The target, a bacterial thioesterase domain-containing protein, had this sequence: MEKVINRPIPKDTLMEALGIQIVELNEQRVVAVMPISRANRQPFGMLHGGASVALAETVASVGTYNLINQDSQQAVGLEINANHIRAKRDGSVKAIATPLHKGRTTMVWDIKITDEDEQLICVSRCTMAVINIK

The starting binder was a nanobody (VHH): QGQLVESGGGLVQPGGSLRLSCADAGSTSSIRPNGWYRQAPGKERELVARIIVIGDTDYADFVKGRFTISRDNAKSTLYLQMNSLKPEDTAMYYCAKRFVTVNFQIIDYWGQGTRVTVSA

The site comprised the target's N-terminal strand and loop, a helix carrying Val62 and Tyr65, and the polar loop that follows it. The nanobody's third complementarity-determining region (CDR3) ran along the strand and reached across the helix, while CDR2 lay against the polar loop. Residues are numbered sequentially along each chain, not by an antibody scheme. All structures and binding outcomes here were computed predictions, never laboratory measurements.

The first candidate carried p.Ile52Thr and p.Asp58Tyr in CDR2. Ile52 had rested against target Ile68 and Asn69, while Asp58 hydrogen-bonded to the same Asn69 and lay close to target Asp71. Predicted affinity rose greatly, and this became the working design. Thr52 kept the same neighbours, and Tyr58 lay against target Asn69 and hydrogen-bonded to Gln73, although binder Ile54 lost a backbone bond to target Leu67. Relieving the repulsion between aspartates while adding an aromatic surface probably helped, but neither mutation was tested alone.

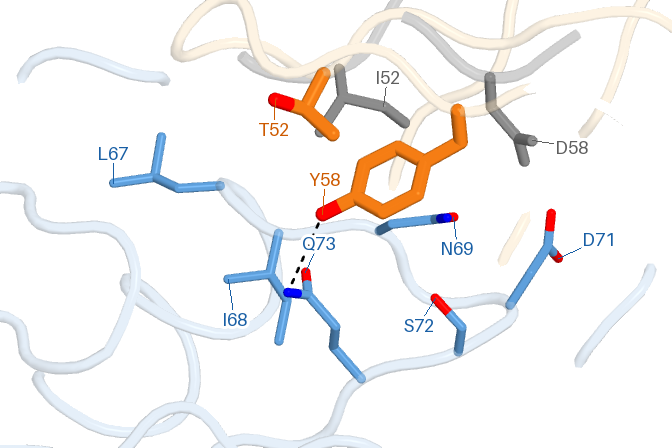
Mutations p.Ile52Thr and p.Asp58Tyr near target Ile68, Asn69, Asp71 and Gln73, with old side chains gray, new ones orange and target residues blue. Each close-up shows one of several predicted models, with close polar atoms joined by dashes; a bond that most other predictions lack is treated as absent in the text.

In CDR3, p.Gln105Gly was paired with p.Asp108Tyr. Gln105 had touched target Pro8 and Ile9, and Asp108 had paired its backbone with target Val4 and hydrogen-bonded to Asn6. The candidate was a much poorer predicted binder than the working design. Neither new residue held a lasting contact. Glycine may have loosened the loop, and tyrosine may have been too bulky to lie along the strand.

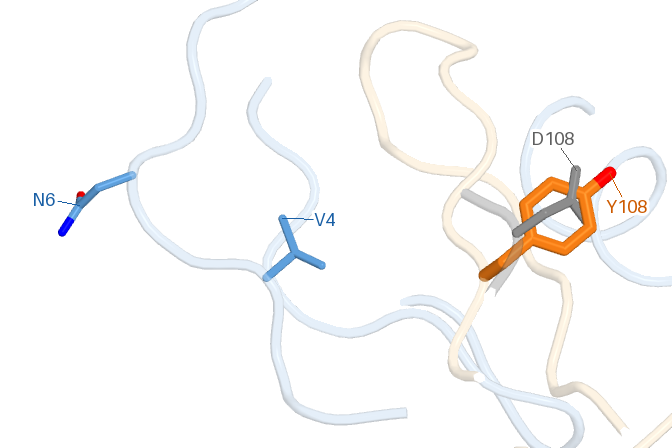
Mutation p.Asp108Tyr beside target Val4 and Asn6.

Next came p.Asn103Val and p.Gln105Tyr. Both original residues had leaned on target Ile9, with Gln105 also reaching Pro8. The modelled interface deteriorated severely. The nanobody could not be placed reliably, so there were no contacts to explain the loss.

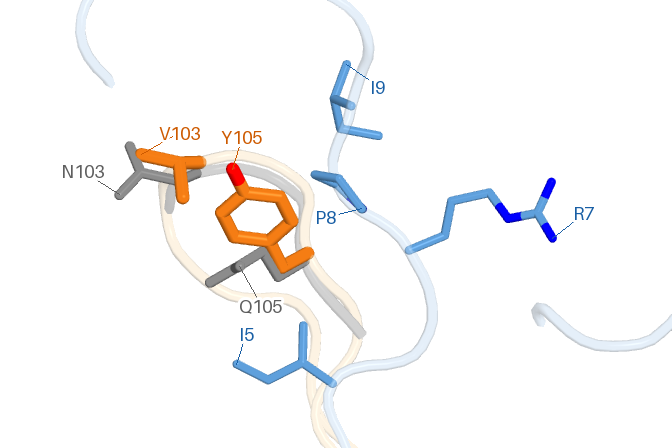
Mutations p.Asn103Val and p.Gln105Tyr near target Ile5, Arg7, Pro8 and Ile9.

Mutation p.Tyr58Asn replaced the tyrosine that met target Asn69 and Gln73, while p.Thr101Asn changed a CDR3 residue that grazed target Leu25. Predicted affinity fell. Asn58 only brushed Asn69 and made no bond to Gln73, and Asn101 remained peripheral. The shorter side chain at position 58 probably could not span the surface that tyrosine had covered.

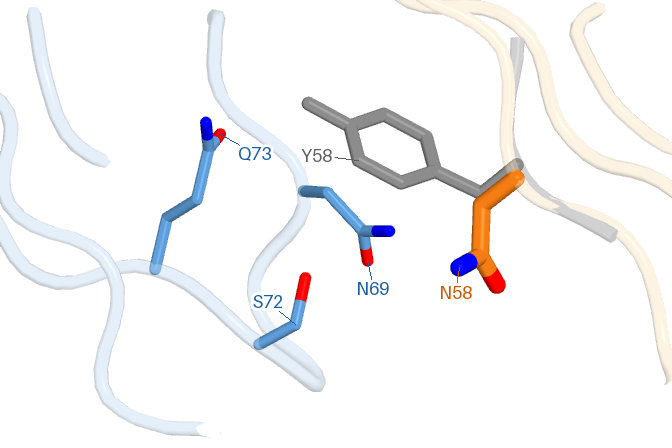
Mutation p.Tyr58Asn facing target Asn69, Ser72 and Gln73.

Another candidate combined p.Arg50Ser in CDR2 with p.Val100Thr in CDR3. Arg50 had formed a salt bridge with target Asp71, and Val100 had nestled among target Leu25, Tyr65 and Gln70. The modelled interaction became far weaker, and no dependable arrangement emerged. Losing the charge pair or putting a hydroxyl into a largely nonpolar contact could each have been costly.

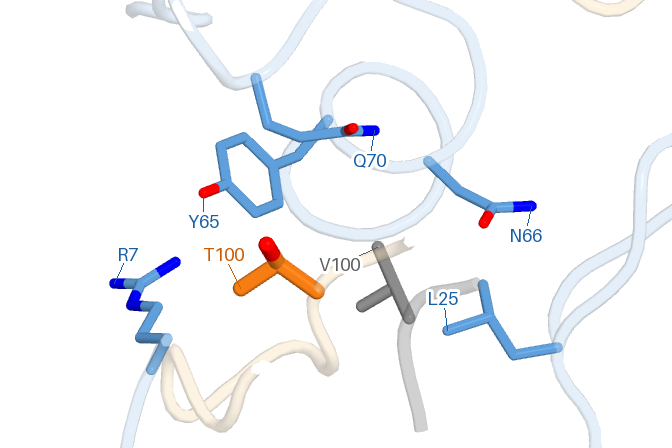
Mutation p.Val100Thr, overlaid on the working design's pose, near target Leu25, Tyr65 and Gln70.

Mutation p.Arg50Ser was then tried with p.Arg98Leu in CDR3. Both arginines had made salt bridges to target Asp71. Predicted affinity fell steeply, leaving the binding geometry uncertain. A plausible reason is that neither serine nor leucine could offset the aspartate's negative charge.

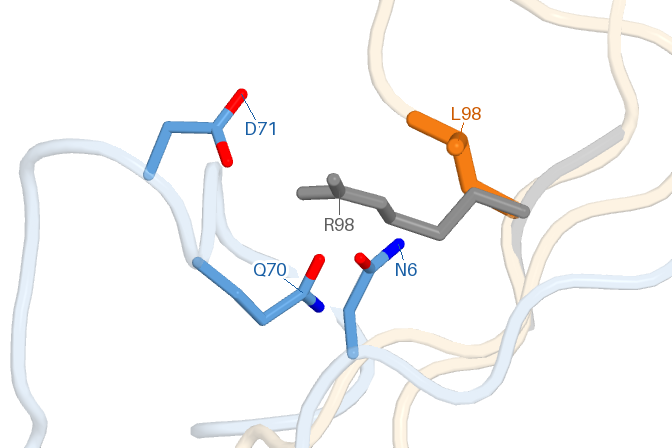
Mutation p.Arg98Leu, superimposed on the working design's pose, beside target Asn6, Gln70 and Asp71.

At the end of CDR3, p.Asp108Gln accompanied p.Tyr109Val. Asp108 had bonded to target Val4 and Asn6, and Tyr109 had covered target Met1 and Lys3. The result was a poorer predicted binder. Gln108 now paired its backbone with target Lys3 and touched Ile5, while Val109 met target Glu2. The strand pairing appeared to have slipped out of register, which may also explain why framework Arg45 lost its salt bridge to that glutamate.

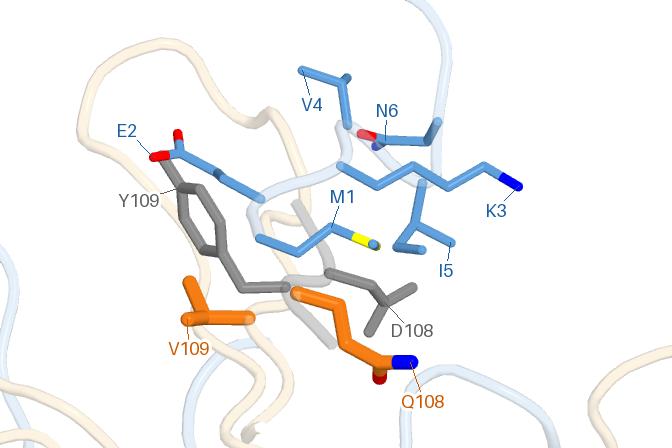
Mutations p.Asp108Gln and p.Tyr109Val along target Met1 to Asn6.

The next pair was p.Asn103Thr and p.Ile106Met. Asn103 had touched target Ile9, while Ile106 made backbone hydrogen bonds with target Asn6 and Arg7 and sat against Tyr65 and Gln70. The modelled interface deteriorated markedly. Thr103 had no stable partner, and Met106 kept only target Gln70, losing the backbone bonds. A long, flexible methionine may have anchored this segment less well than a branched side chain, though the threonine could have contributed.

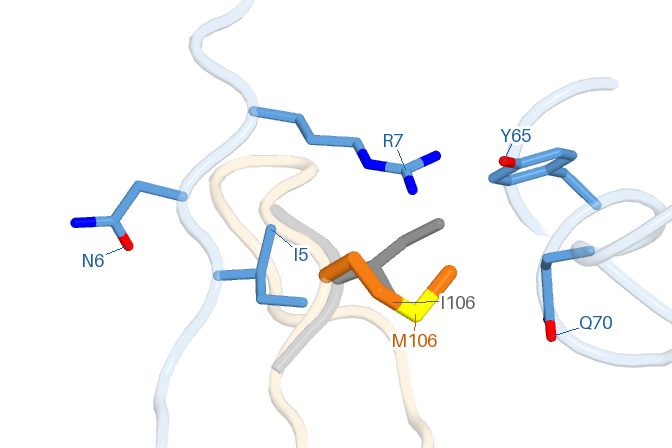
Mutation p.Ile106Met among target Asn6, Arg7, Tyr65 and Gln70.

Mutations p.Phe104Trp and p.Gln105Trp enlarged adjacent CDR3 residues. Phe104 had contacted target Pro10 and Val62, and Gln105 target Pro8 and Ile9. A large fall in predicted affinity followed. Trp104 lay against target Ser61 and Val62, Trp105 moved to target Arg7, and binder Ile106 lost its hold on target Asn6. The large rings seemed to have displaced the loop.

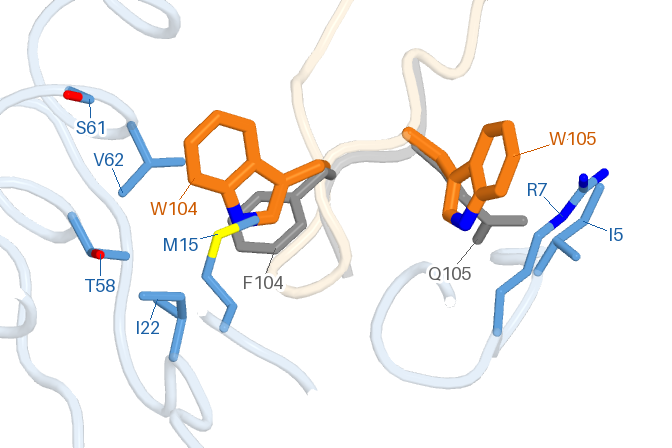
Mutations p.Phe104Trp and p.Gln105Trp near target Arg7, Met15, Ser61 and Val62.

With p.Arg98His and p.Val100Arg, a candidate altered both a salt-bridge partner of target Asp71 and the valine beside target Leu25, Tyr65 and Gln70. It was a far poorer predicted binder, with no trustworthy placement. Histidine, shorter and mostly uncharged, was probably a weak substitute for arginine, and arginine may not have fitted the valine's space.

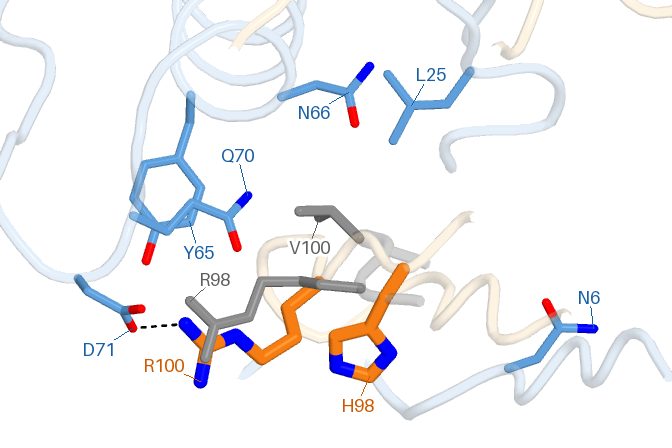
Mutations p.Arg98His and p.Val100Arg near target Leu25, Tyr65, Gln70 and Asp71.

Mutations p.Phe104Leu and p.Ile106Val reduced the size of two hydrophobic residues. Phe104 had touched target Pro10 and Val62, and Ile106 target Asn6, Arg7, Tyr65 and Gln70. The modelled interaction grew stronger, and both mutations joined Thr52 and Tyr58 in the working design. Leu104 kept the ring's partners and added target Met15, while Val106 preserved the isoleucine's contacts, backbone bonds included. Leucine may have fitted this nonpolar patch more closely than a flat ring, although its effect was not separated from the valine's.

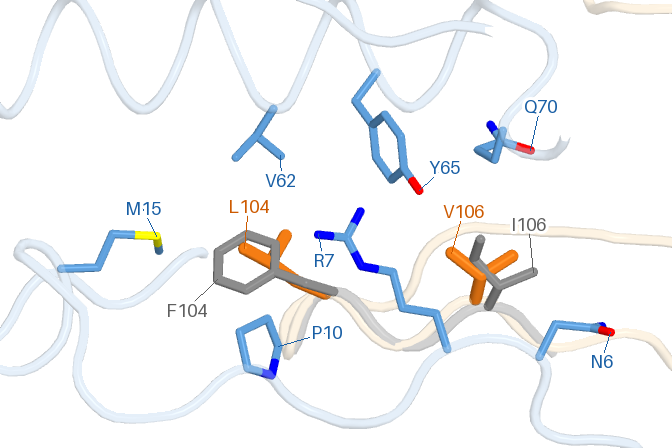
Mutations p.Phe104Leu and p.Ile106Val among target Asn6, Arg7, Pro10, Met15, Val62 and Tyr65.

On this background came p.Ile54Met in CDR2 and p.Asn103Leu. Ile54 had rested on target Lys102 and Met107, and Asn103 on target Ile9. Predicted affinity fell. Met54 kept the same partners, but Leu103 merely skimmed target Pro8 and Ile9, and binder Thr52 lost target Ile68. The added hydrophobic surface at position 103 apparently found little to cover.

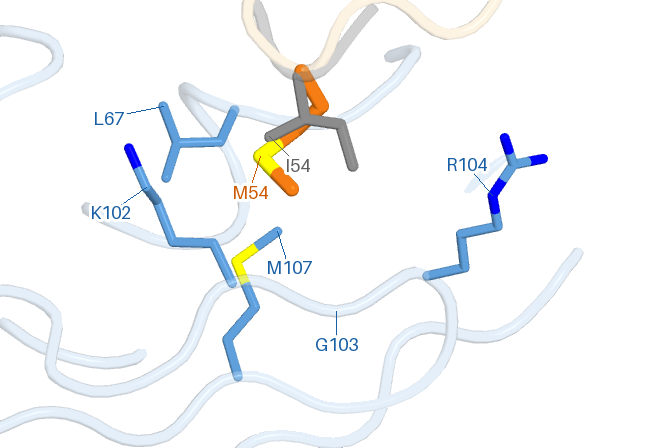
Mutation p.Ile54Met near target Leu67, Lys102 and Met107.

A further candidate carried p.Thr101Leu and p.Asn103Phe. Thr101 had made only glancing contact with target Leu25, while Asn103 adjoined target Ile9. The modelled interface deteriorated greatly, and no convincing complex formed. The cause was unclear, though larger nonpolar residues may have changed the shape of CDR3.

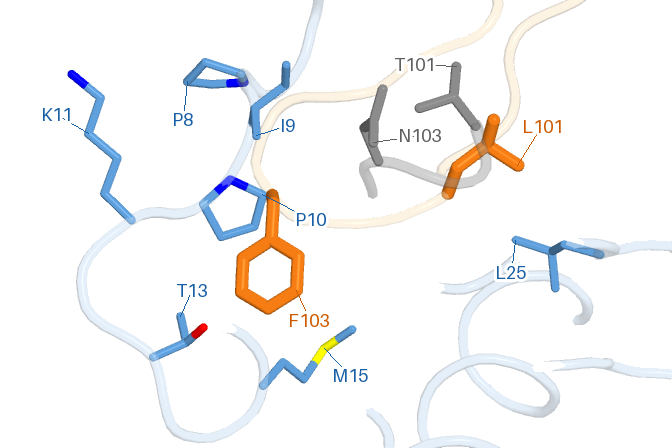
Mutations p.Thr101Leu and p.Asn103Phe, overlaid on the working design's pose, near target Ile9, Pro10 and Leu25.

Mutations p.Asp56Asn in CDR2 and p.Asp108Asn exchanged acids for amides. Asp56 had formed a salt bridge with target Arg104, and Asp108 had bonded to target Val4 and Asn6. The modelled interaction weakened sharply. Asn56 had no persistent contact, whereas Asn108 still hydrogen-bonded to both target residues. This pointed to the lost salt bridge as the likelier cause, without excluding a role for the charge at position 108.

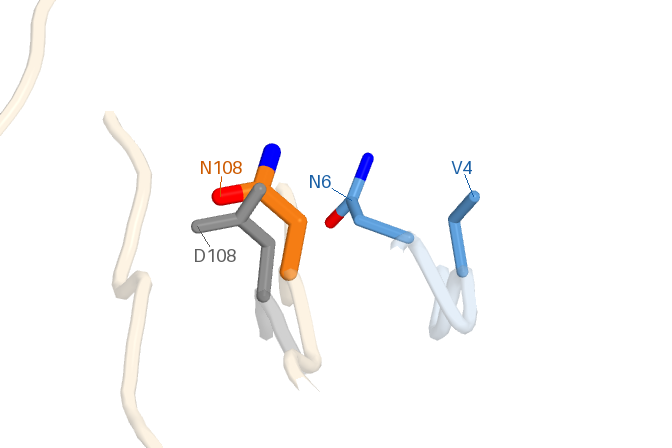
Mutation p.Asp108Asn beside target Val4 and Asn6.

Mutation p.Tyr58Phe removed the hydroxyl from the residue that touched target Asn69 and bonded to Gln73, and p.Thr101Pro changed the residue at the edge of target Leu25. This candidate was a much poorer predicted binder and could not be positioned with confidence. Either the missing hydrogen bond or proline's restriction of the CDR3 backbone might have been responsible.

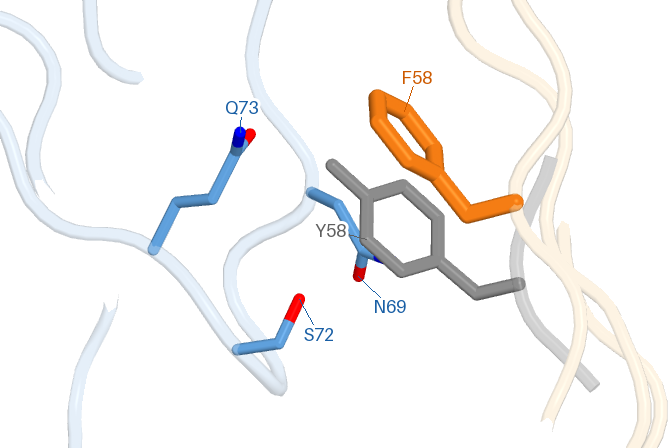
Mutation p.Tyr58Phe facing target Asn69, Ser72 and Gln73.

Mutation p.Thr52Ile restored the original residue beside target Ile68 and Asn69, while p.Val106Leu replaced the valine against target Asn6, Arg7, Tyr65 and Gln70. Predicted affinity was essentially unchanged, and the working design was retained. Ile52 had the same neighbours, and Leu106 kept the backbone bonds but lost target Tyr65. Both positions seemed to tolerate these branched residues, unless opposing effects cancelled.

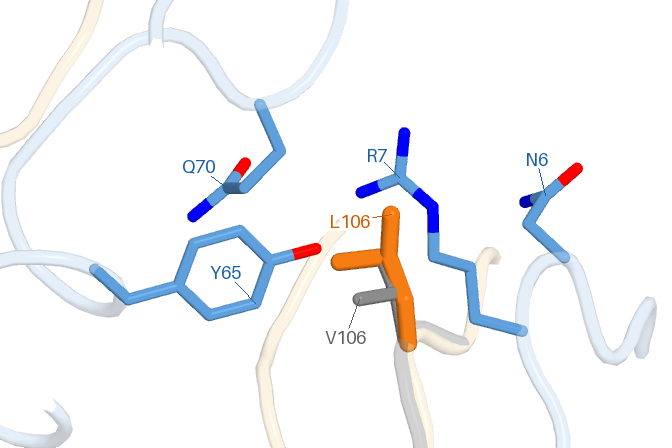
Mutation p.Val106Leu among target Asn6, Arg7, Tyr65 and Gln70.

The best design overall carried p.Ile52Thr, p.Asp58Tyr, p.Phe104Leu and p.Ile106Val. It was a far better predicted binder than the starting nanobody, with a confidently modelled interface.

Its sequence was: QGQLVESGGGLVQPGGSLRLSCADAGSTSSIRPNGWYRQAPGKERELVARITVIGDTYYADFVKGRFTISRDNAKSTLYLQMNSLKPEDTAMYYCAKRFVTVNLQVIDYWGQGTRVTVSA

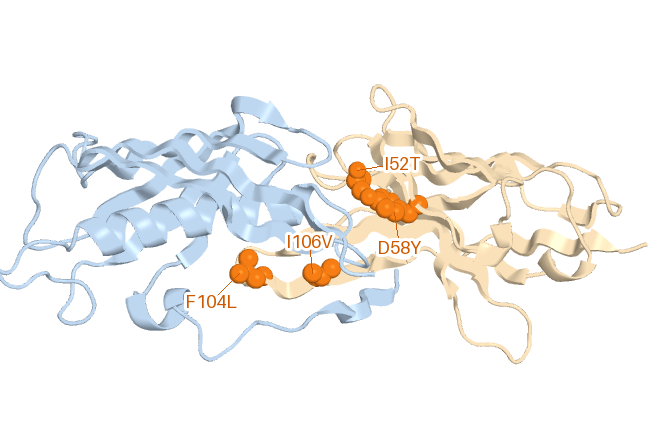
The whole final complex, with the target pale blue, the binder pale orange and side chains that differ from the start as orange spheres.

Against this target, the predictions favoured a binder whose backbone paired with the N-terminal segment through Val106, Asp108 and framework Trp110, with Tyr109 covering the target's first residues. They favoured modest, branched hydrophobic side chains facing the helix: valine at binder position 100, leucine at 104 and valine at 106, where leucine also seemed acceptable. Around these, they favoured complementary charges, with binder Arg50 and Arg98 opposite target Asp71, binder Asp56 opposite target Arg104, and binder Arg45 opposite target Glu2. At binder position 58 the preferred residue was tyrosine, able to lie on target Asn69 and bond to Gln73.

Because mutations came in pairs, the individual warnings remain inferences. The predictions disfavoured candidates that placed an acid near target Asp71, removed salt bridges, put long or bulky side chains at binder positions 100, 104 or 106, or replaced the binder's polar Asn103, Gln105 or Asp108. They favoured a close fit that left the backbone pairing undisturbed.